# Editing a minibinder against a zeta toxin domain protein

The target was a zeta toxin domain-containing protein from *Candidatus* Colimorpha enterica.

Target sequence: MKRFTIIAGINGAGKTSLYHVLKNSEDLGERVNIDELAKKFGGNDDPYANIHAGRTAMEMISDFISMGVSFHIETTLPGAAIIRQINAAKQAGFTVALYFVGVDDIQVAIERVHRRMANGGHGIGDSFIIKRFSQLTRNLRAVLPLCDEAILFDNTVKFRQIAVLENKRLIDCDRDLPYWFINLLDELPD

Starting binder: DDVERRFREAMSRVRSERLRRLLEELPPSKYEVVASNLEFFQRRGWDFDDIEDLIESLVKFLLR

A model of the two together, with the target as the first chain:
């Protein structure tokens, strides 16, 4: 069965931890990772390499959908673009799975990114992180109903699973819920 | 002439006011590289807000 797996969260939320958990337990298919592509094209510090990587990633996604090849992406849940990719994959017969990690405190995410940058990792400005955080609830609310499967995690203090959704329905959730998830529930259809 | 027309058309579709102001400062020698990237995403029906920071980063680099 062809699968489109979305590993989602803002920078600093814990997408890398989520990826490592998933790659040992799920068939993720081909990886589309902009940071890896940018390194091949001249490095993450180079705006030309970064834009080239973004374009290449979009072409790879389009190709995998048309070819029926299972693949996964790591994303911050950008607006309309991810929705178009999901709808295209569903039209092509893919099962779409979302694995999302959130945080209640933007400063936790910012500090984690700063530590990564200090250790030679990819540089992302605070303004980008803040922008994605402010858009997160709206974008997640728009994306979640389109996914066949979803598992939501929180990493405010420690990485933990907090909810499972199947076919737009909340199947299970933890007793101790982060604010971002409670806020999300206010707008979800039952 | 063709490059400038393409650039103006692509710029008119940009939603971010911040990015549009930066684009207005761009010298004509940089129109082709920026237009080709804007057009790439626009042809695929992508909202520039989704990749706005990548394009903005490139434009800021070119304006230095």
């Amino acid at each position: 069965m062809k699968r489109f797996t979305i590993i989602a969260g803002i920078n600093g939320a814990g997408k890398t931890s989520l990826y490592h958990v998933l790659k040992n337990s799920e068939d993720l298919g081909e990886r589309v990772n902009i940071d890896e592509l940018a390194k091949k094209f001249g490095g993450n510090d180079d705006p030309y390499a970064n834009i080239h990587a973004g374009r290449t990633a979009m072409e790879m996604i389009s190709d995998f959908i048309s070819m029926g090849v299972s693949f996964h992406i790591e994303t911050t849940l950008p607006g309309a673009a991810i929705i178009r990719q999901i709808n295209a994959a569903k039209q092509a017969g893919f099962t779409v799975a979302l694995y999302f990690v959130g945080v209640d405190d933007i400063q936790v995410a910012i500090e984690r990114v700063h530590r990564r940058m200090a250790n030679g990792g990819h540089g992302i400005g605070d303004s980008f992180i803040i922008k994605r955080f402010s858009q997160l609830t709206r974008n997640l609310r728009a994306v979640l109903p389109l996914c066949d499967e979803a598992i939501l995690f929180d990493n405010t203090v420690k990485f933990r699973q907090i909810a499972v959704l199947e076919n737009k329905r909340l199947i299970d959730c933890d007793r101790d819920l982060p604010y971002w998830f409670i806020n999300l529930l206010d707008e979800l259809p039952d | 002439d063709d490059v400038e027309r393409r650039f103006r058309e692509a710029m008119s579709r940009v939603r971010s006011e911040r990015l549009r102001r930066l684009l207005e400062e761009l010298p004509p020698s940089k129109y082709e590289v920026v237009a080709s990237n804007l057009e790439f995403f626009q042809r695929r029906g992508w909202d520039f807000d989704d990749i706005e920071d990548l394009i903005e980063s490139l434009v800021k680099f070119l304006l230095r």

All structures and effects of edits were inferred from structure prediction, not measured.

## Design 1: R20K/R44E/F61K

In the starting binder, R20 made no steady target contact, R44 grazed target E59, and F61 lay against target P47 and Y48. The combined change seemed to hurt predicted binding. The model could not place the variant reliably, so no single edit could be blamed.

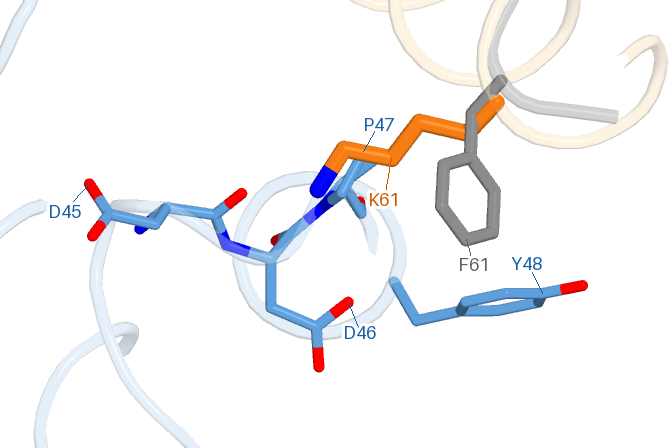
F61K near target D45, D46, P47 and Y48, overlaid on the earlier pose, with the old side chain gray, the new one orange and target residues blue. Each close-up shows one of several predicted models, with close polar atoms joined by dashes; the text counts only contacts that most of the models share.

## Design 2: N37A

Binder N37, in helix 3, packed against target I51 and hydrogen-bonded to R55. The N37A variant was predicted to lose affinity. Its placement was uncertain, but alanine has no amide and less reach, so it probably gave up both interactions.

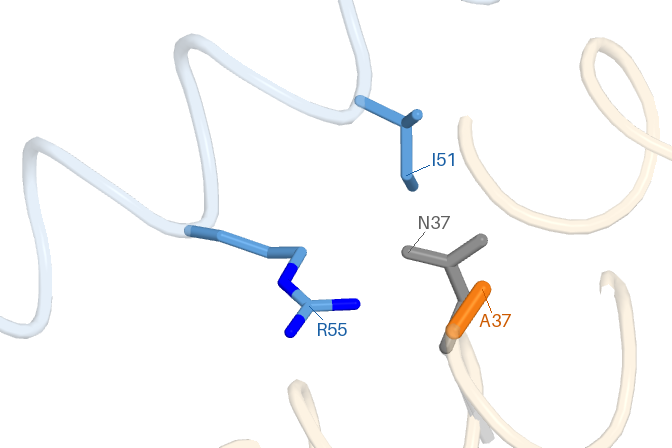
N37A beside target I51 and R55, overlaid on the earlier pose.

## Design 3: D53H/F61K/L62M

Along binder helix 4, D53 rested on target F128, F61 covered P47 and Y48, and L62 just reached Y48. Modeling suggested that the binder lost affinity upon these edits. No dependable pose emerged to explain why. F61K had now appeared in two weaker designs, though never alone.

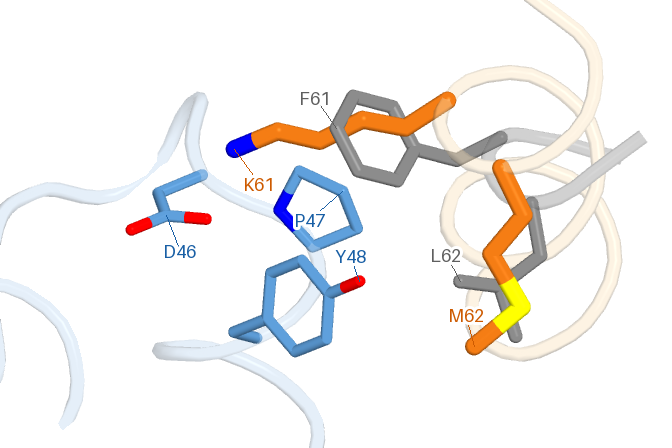
F61K and L62M with target D46, P47 and Y48.

## Design 4: F41Y

Binder F41, in helix 3, packed against target R55 and M58. With F41Y included, the binder was expected to underperform the best design so far, and its docking was unresolved. Tyrosine adds only a hydroxyl, so the site may have lacked room or a hydrogen-bonding partner for it.

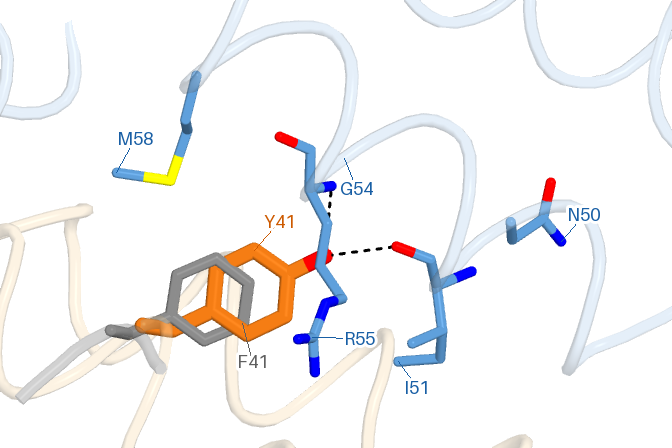
F41Y among target N50, I51, G54, R55 and M58.

## Design 5: N37L/F40Q/F61W

Binder N37 engaged target I51 and R55, F40 lay across R55, M58 and E59, and F61 sat on P47 and Y48. With these edits, the modeled complex was less stable and had no trustworthy pose. Leucine, like alanine, cannot hydrogen-bond to R55 through its side chain, although the smaller, polar Q40 or the bulkier W61 could also have been responsible.

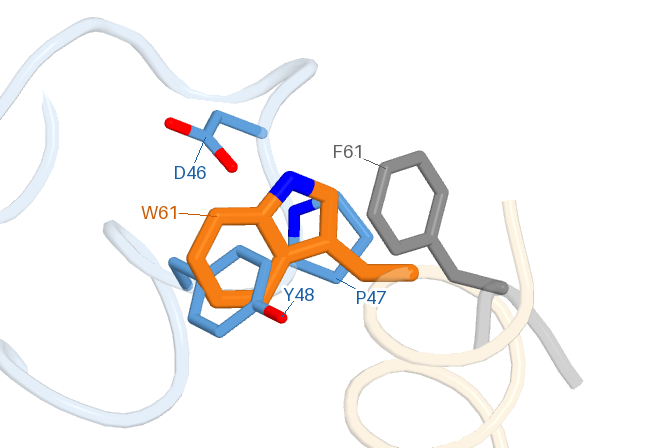
F61W near target D46, P47 and Y48, overlaid on the earlier pose.

## Design 6: G45L/D53Q

Binder G45, in the loop between helices 3 and 4, made a backbone hydrogen bond to target R84, while D53 touched F128. Compared with the best design so far, the pair produced looser predicted binding, with no settled pose. Glycine allows backbone angles that leucine resists, so the loop may have been strained, but the edits were not separated.

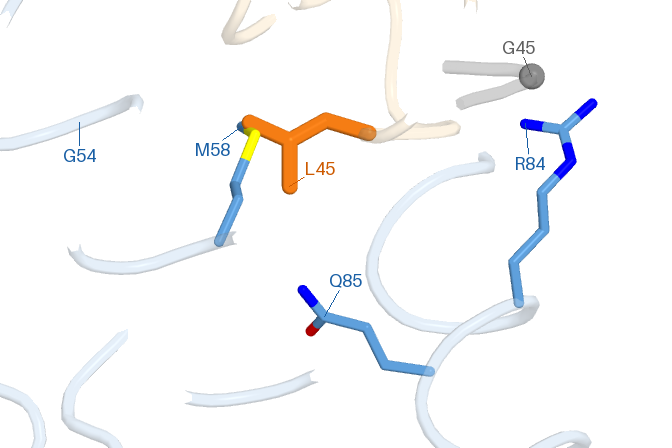
G45L with target G54, M58, R84 and Q85, overlaid on the earlier pose.

## Design 7: D53E

Binder D53 packed against target F128. The D53E change seemed to do essentially nothing to predicted binding and was not kept. Glutamate preserved the charge but only brushed F128, suggesting that close packing here mattered little.

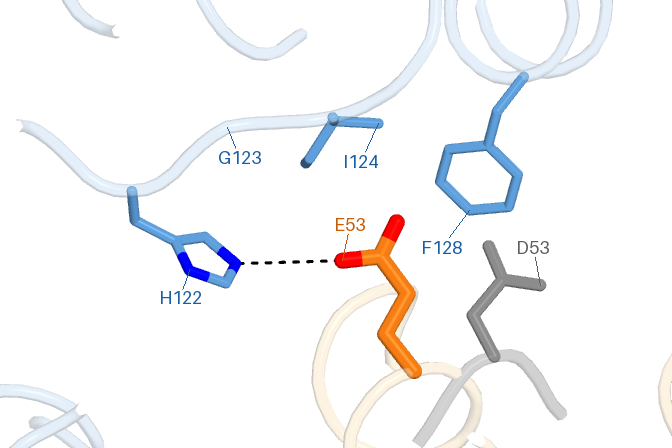
D53E near target H122, G123, I124 and F128.

## Design 8: D50S/E52F/L58M

In binder helix 4, D50 touched target P78, E52 had no lasting contact, and L58 nestled against P47, Y48 and I51. The variant was predicted to lose affinity and could not be positioned with confidence. Removing the acid at 50, or replacing a well-seated leucine with a more flexible methionine, might have contributed, as might the new aromatic ring at 52.

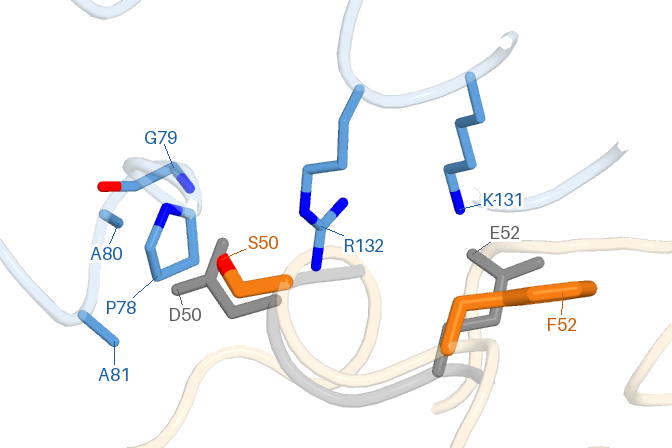
D50S and E52F with target P78, G79, A80, A81, K131 and R132, overlaid on the earlier pose.

## Design 9: V33Y/L62M

Binder V33 in helix 3 and L62 in helix 4 each made only glancing contact with target Y48. Modeling suggested that the binder gained affinity upon these edits, and this became the best design so far.

Both Y33 and M62 now packed against Y48. Their longer side chains probably buried more of its ring, though their individual shares were unknown. L62M had also been in design 3, so it did not guarantee a gain.

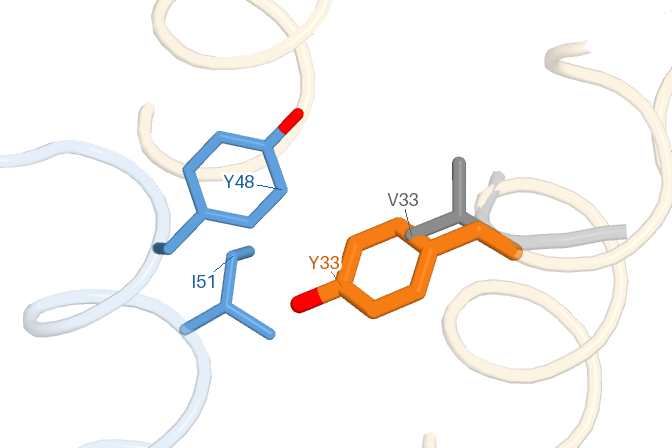
V33Y beside target Y48 and I51.

## Design 10: F41L/F48L

In the V33Y/L62M background, binder F41 lay on target G54 and R55, and binder F48 on target A81. With both leucines included, the binder was expected to fall far short of the best design so far. No reliable pose was found. Glycine and alanine leave shallow patches on a helix that a broad ring can cover, and leucine may have filled them poorly.

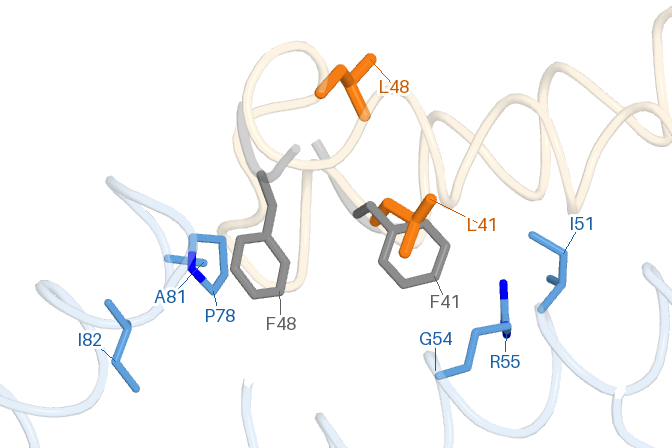
F41L and F48L with target I51, G54, R55, P78, A81 and I82, overlaid on the earlier pose.

## Design 11: F48L/D50N

Binder F48 contacted target A81, while D50 touched P78 and formed a salt bridge with R132. With these edits, the complex was predicted to be much less stable, and its geometry was uncertain. Asparagine keeps the size of aspartate but not the charge that pairs with arginine. However, F48L was common to this loss and the previous one, so either edit could have been at fault.

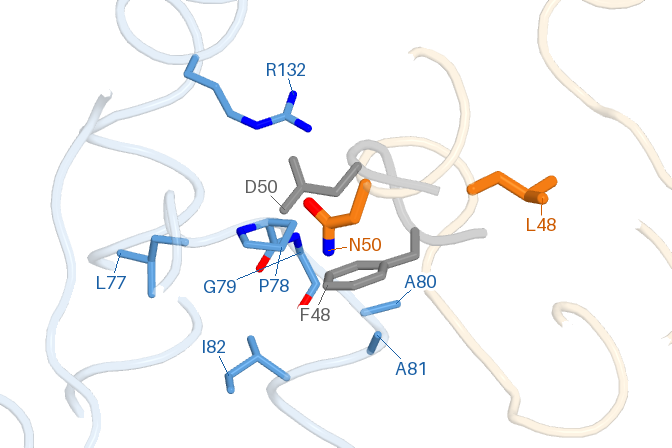
D50N and F48L near target L77 through I82 and R132, overlaid on the earlier pose.

## Design 12: S29E/D53Q/I55F

Binder S29 had no steady target contact, D53 packed on target F128 and formed salt bridges with K131 and R132, and I55 touched I51. Compared with the best design so far, these edits produced tighter predicted binding, and all were carried forward.

E29 made no lasting contact either. Q53 stayed on F128 without the salt bridges, F55 packed against I51, and binder D47 gained contact with target P78. The larger ring may have covered I51 better, but no edit was isolated. Charge at 53 appeared dispensable here, which made G45L the likelier culprit in design 6.

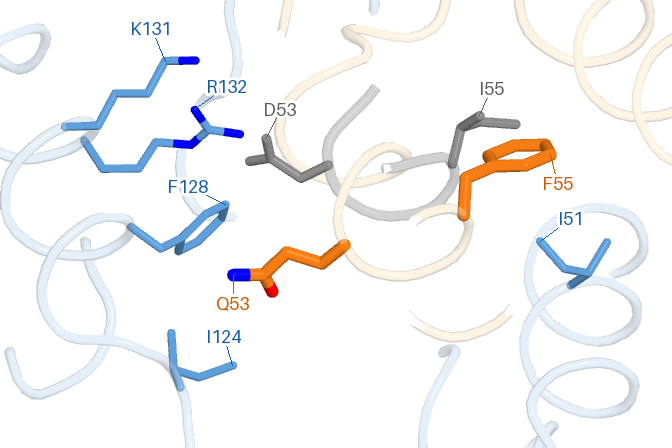
D53Q and I55F with target I51, I124, F128, K131 and R132.

## Design 13: R44E

Binder R44, at the end of helix 3, now packed against target M58. The R44E change seemed to help predicted binding greatly, and this became the best design so far.

E44 kept the M58 contact while the surroundings shifted. Binder F41 reached target I51, and the backbones of binder R43 and G45 gained hydrogen bonds to target R84 and the A80 backbone, respectively. Binder F40 lost contact with target E59, and binder D50 with P78. Reversing the charge probably relieved repulsion from target R84 and let the loop settle. In design 1, the accompanying edits or the different background may have masked this benefit.

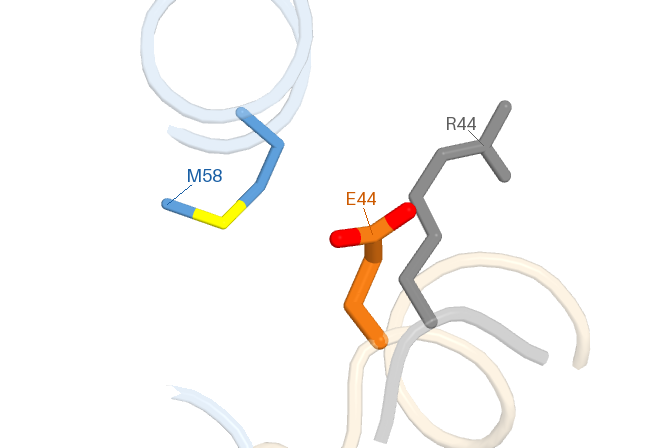
R44E beside target M58.

## Design 14: E9R/S57P/F61K

Binder E9, in helix 1, had no steady target contact, S57 skimmed target P47, and F61 packed on P47 and Y48. The variant was predicted to gain affinity and became the best design so far.

R9 made no lasting contact. P57 packed against P47, although proline usually strains a helix. K61 kept the P47 and Y48 contacts and added a salt bridge to target D46, as suits a hydrocarbon stem with a charged tip. Either new interaction could have helped. Since F61K was also in designs 1 and 3, any benefit from it probably depended on the rest of the binder.

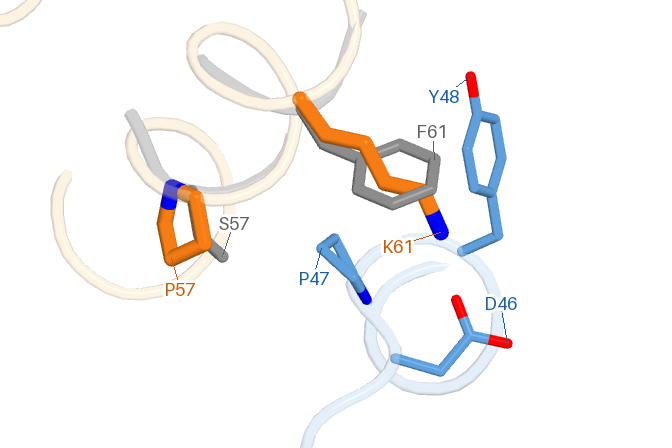
F61K and S57P with target D46, P47 and Y48.

## Design 15: F40I/F41W/R43K

Binder F40 covered target R55 and M58, F41 lay on I51, G54 and R55, and R43 lightly touched R84. Modeling suggested a large loss of affinity upon these edits and gave no credible pose. Isoleucine lacks the flat face of F40, and tryptophan may have been too large at 41. Every design that replaced F41 had fared worse, consistent with a close fit, though only F41Y was tested alone.

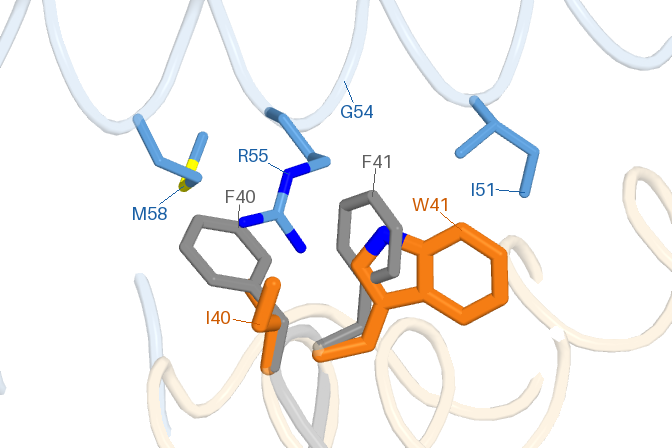
F41W and F40I with target I51, G54, R55 and M58, overlaid on the earlier pose.

## Design 16: F40H/D50T/L54Q

Binder F40 rested on target R55 and M58, D50 was salt-bridged to R132, and L54 packed against N50 and I51. With these edits included, the binder was expected to trail the best design so far by a wide margin. Its placement was unresolved. The edits removed a charge and put polar groups at hydrophobic contacts, any of which could have been costly.

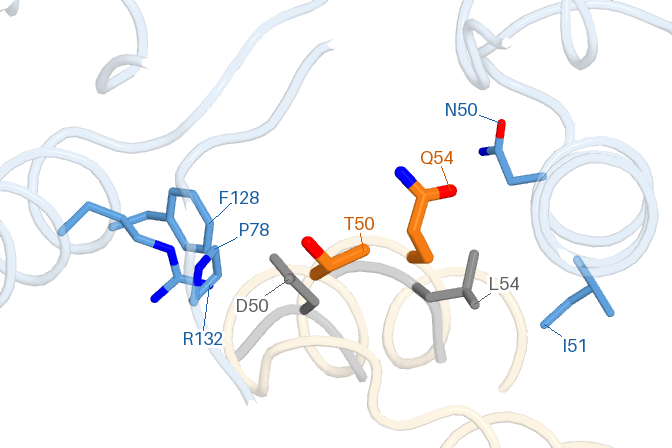
L54Q and D50T with target N50, I51, P78, F128 and R132, overlaid on the earlier pose.

## Design 17: E44D

Binder E44 packed on target M58 and by now held R84 through both a backbone hydrogen bond and a salt bridge. With E44D, the complex was predicted to be much less stable.

D44 kept the packing and the hydrogen bond but lost the salt bridge, and binder D49 lost its own with target R132. Aspartate is a methylene shorter and probably could not reach R84. Negative charge alone was apparently not enough.

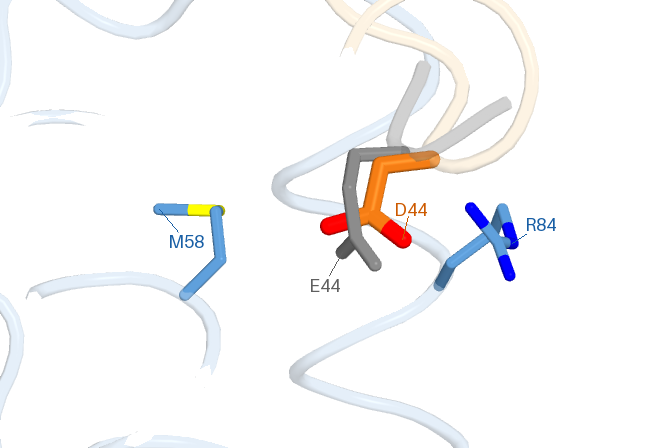
E44D with target M58 and R84.

## The final design

Design 14 was the best overall, carrying E9R/S29E/V33Y/R44E/D53Q/I55F/S57P/F61K/L62M. It was predicted to bind far better than the starting binder, with a confidently modeled interface.

Final binder: DDVERRFRRAMSRVRSERLRRLLEELPPEKYEYVASNLEFFQREGWDFDDIEQLFEPLVKKMLR

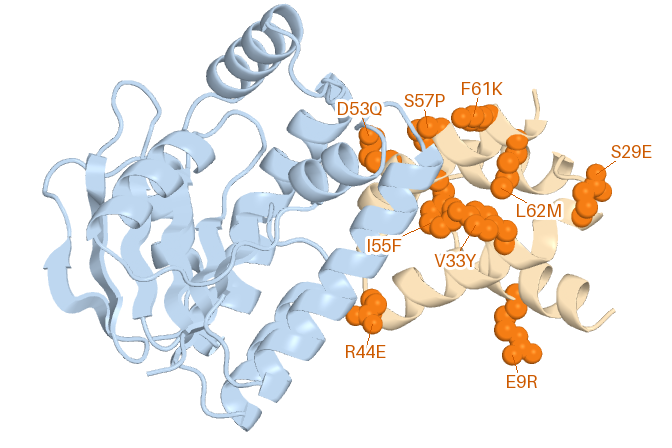
The final complex, with the target pale blue, the binder pale orange and side chains that differ from the start as orange spheres.

## What the target wants from a binder

The predictions favored hydrophobic cover over target P47, Y48 and I51, supplied by binder Y33, L54, F55, P57, L58 and M62, with K61 reaching the neighboring target D46. Along the same target helix, they favored phenylalanines at binder 40 and 41 against G54, R55 and M58, and N37 as a hydrogen-bonding partner for R55. In the binder loop, G45 bonded to the backbone of target A80 and A81, and W46 packed on I34, G54 and M58.

The target's basic residues were best met with acids. The clearest case was glutamate at binder 44, opposite target R84, where both arginine and aspartate did much worse. Binder D47, D49 and D50 paired with target R132, and D49 also with K131, while position 53 could be a neutral glutamine against F128.

The predictions argued most directly against N37A, F41Y and E44D. Replacing binder F40, G45, F48, D50, L54 or L58 also looked unfavorable, but that evidence came only from combined edits.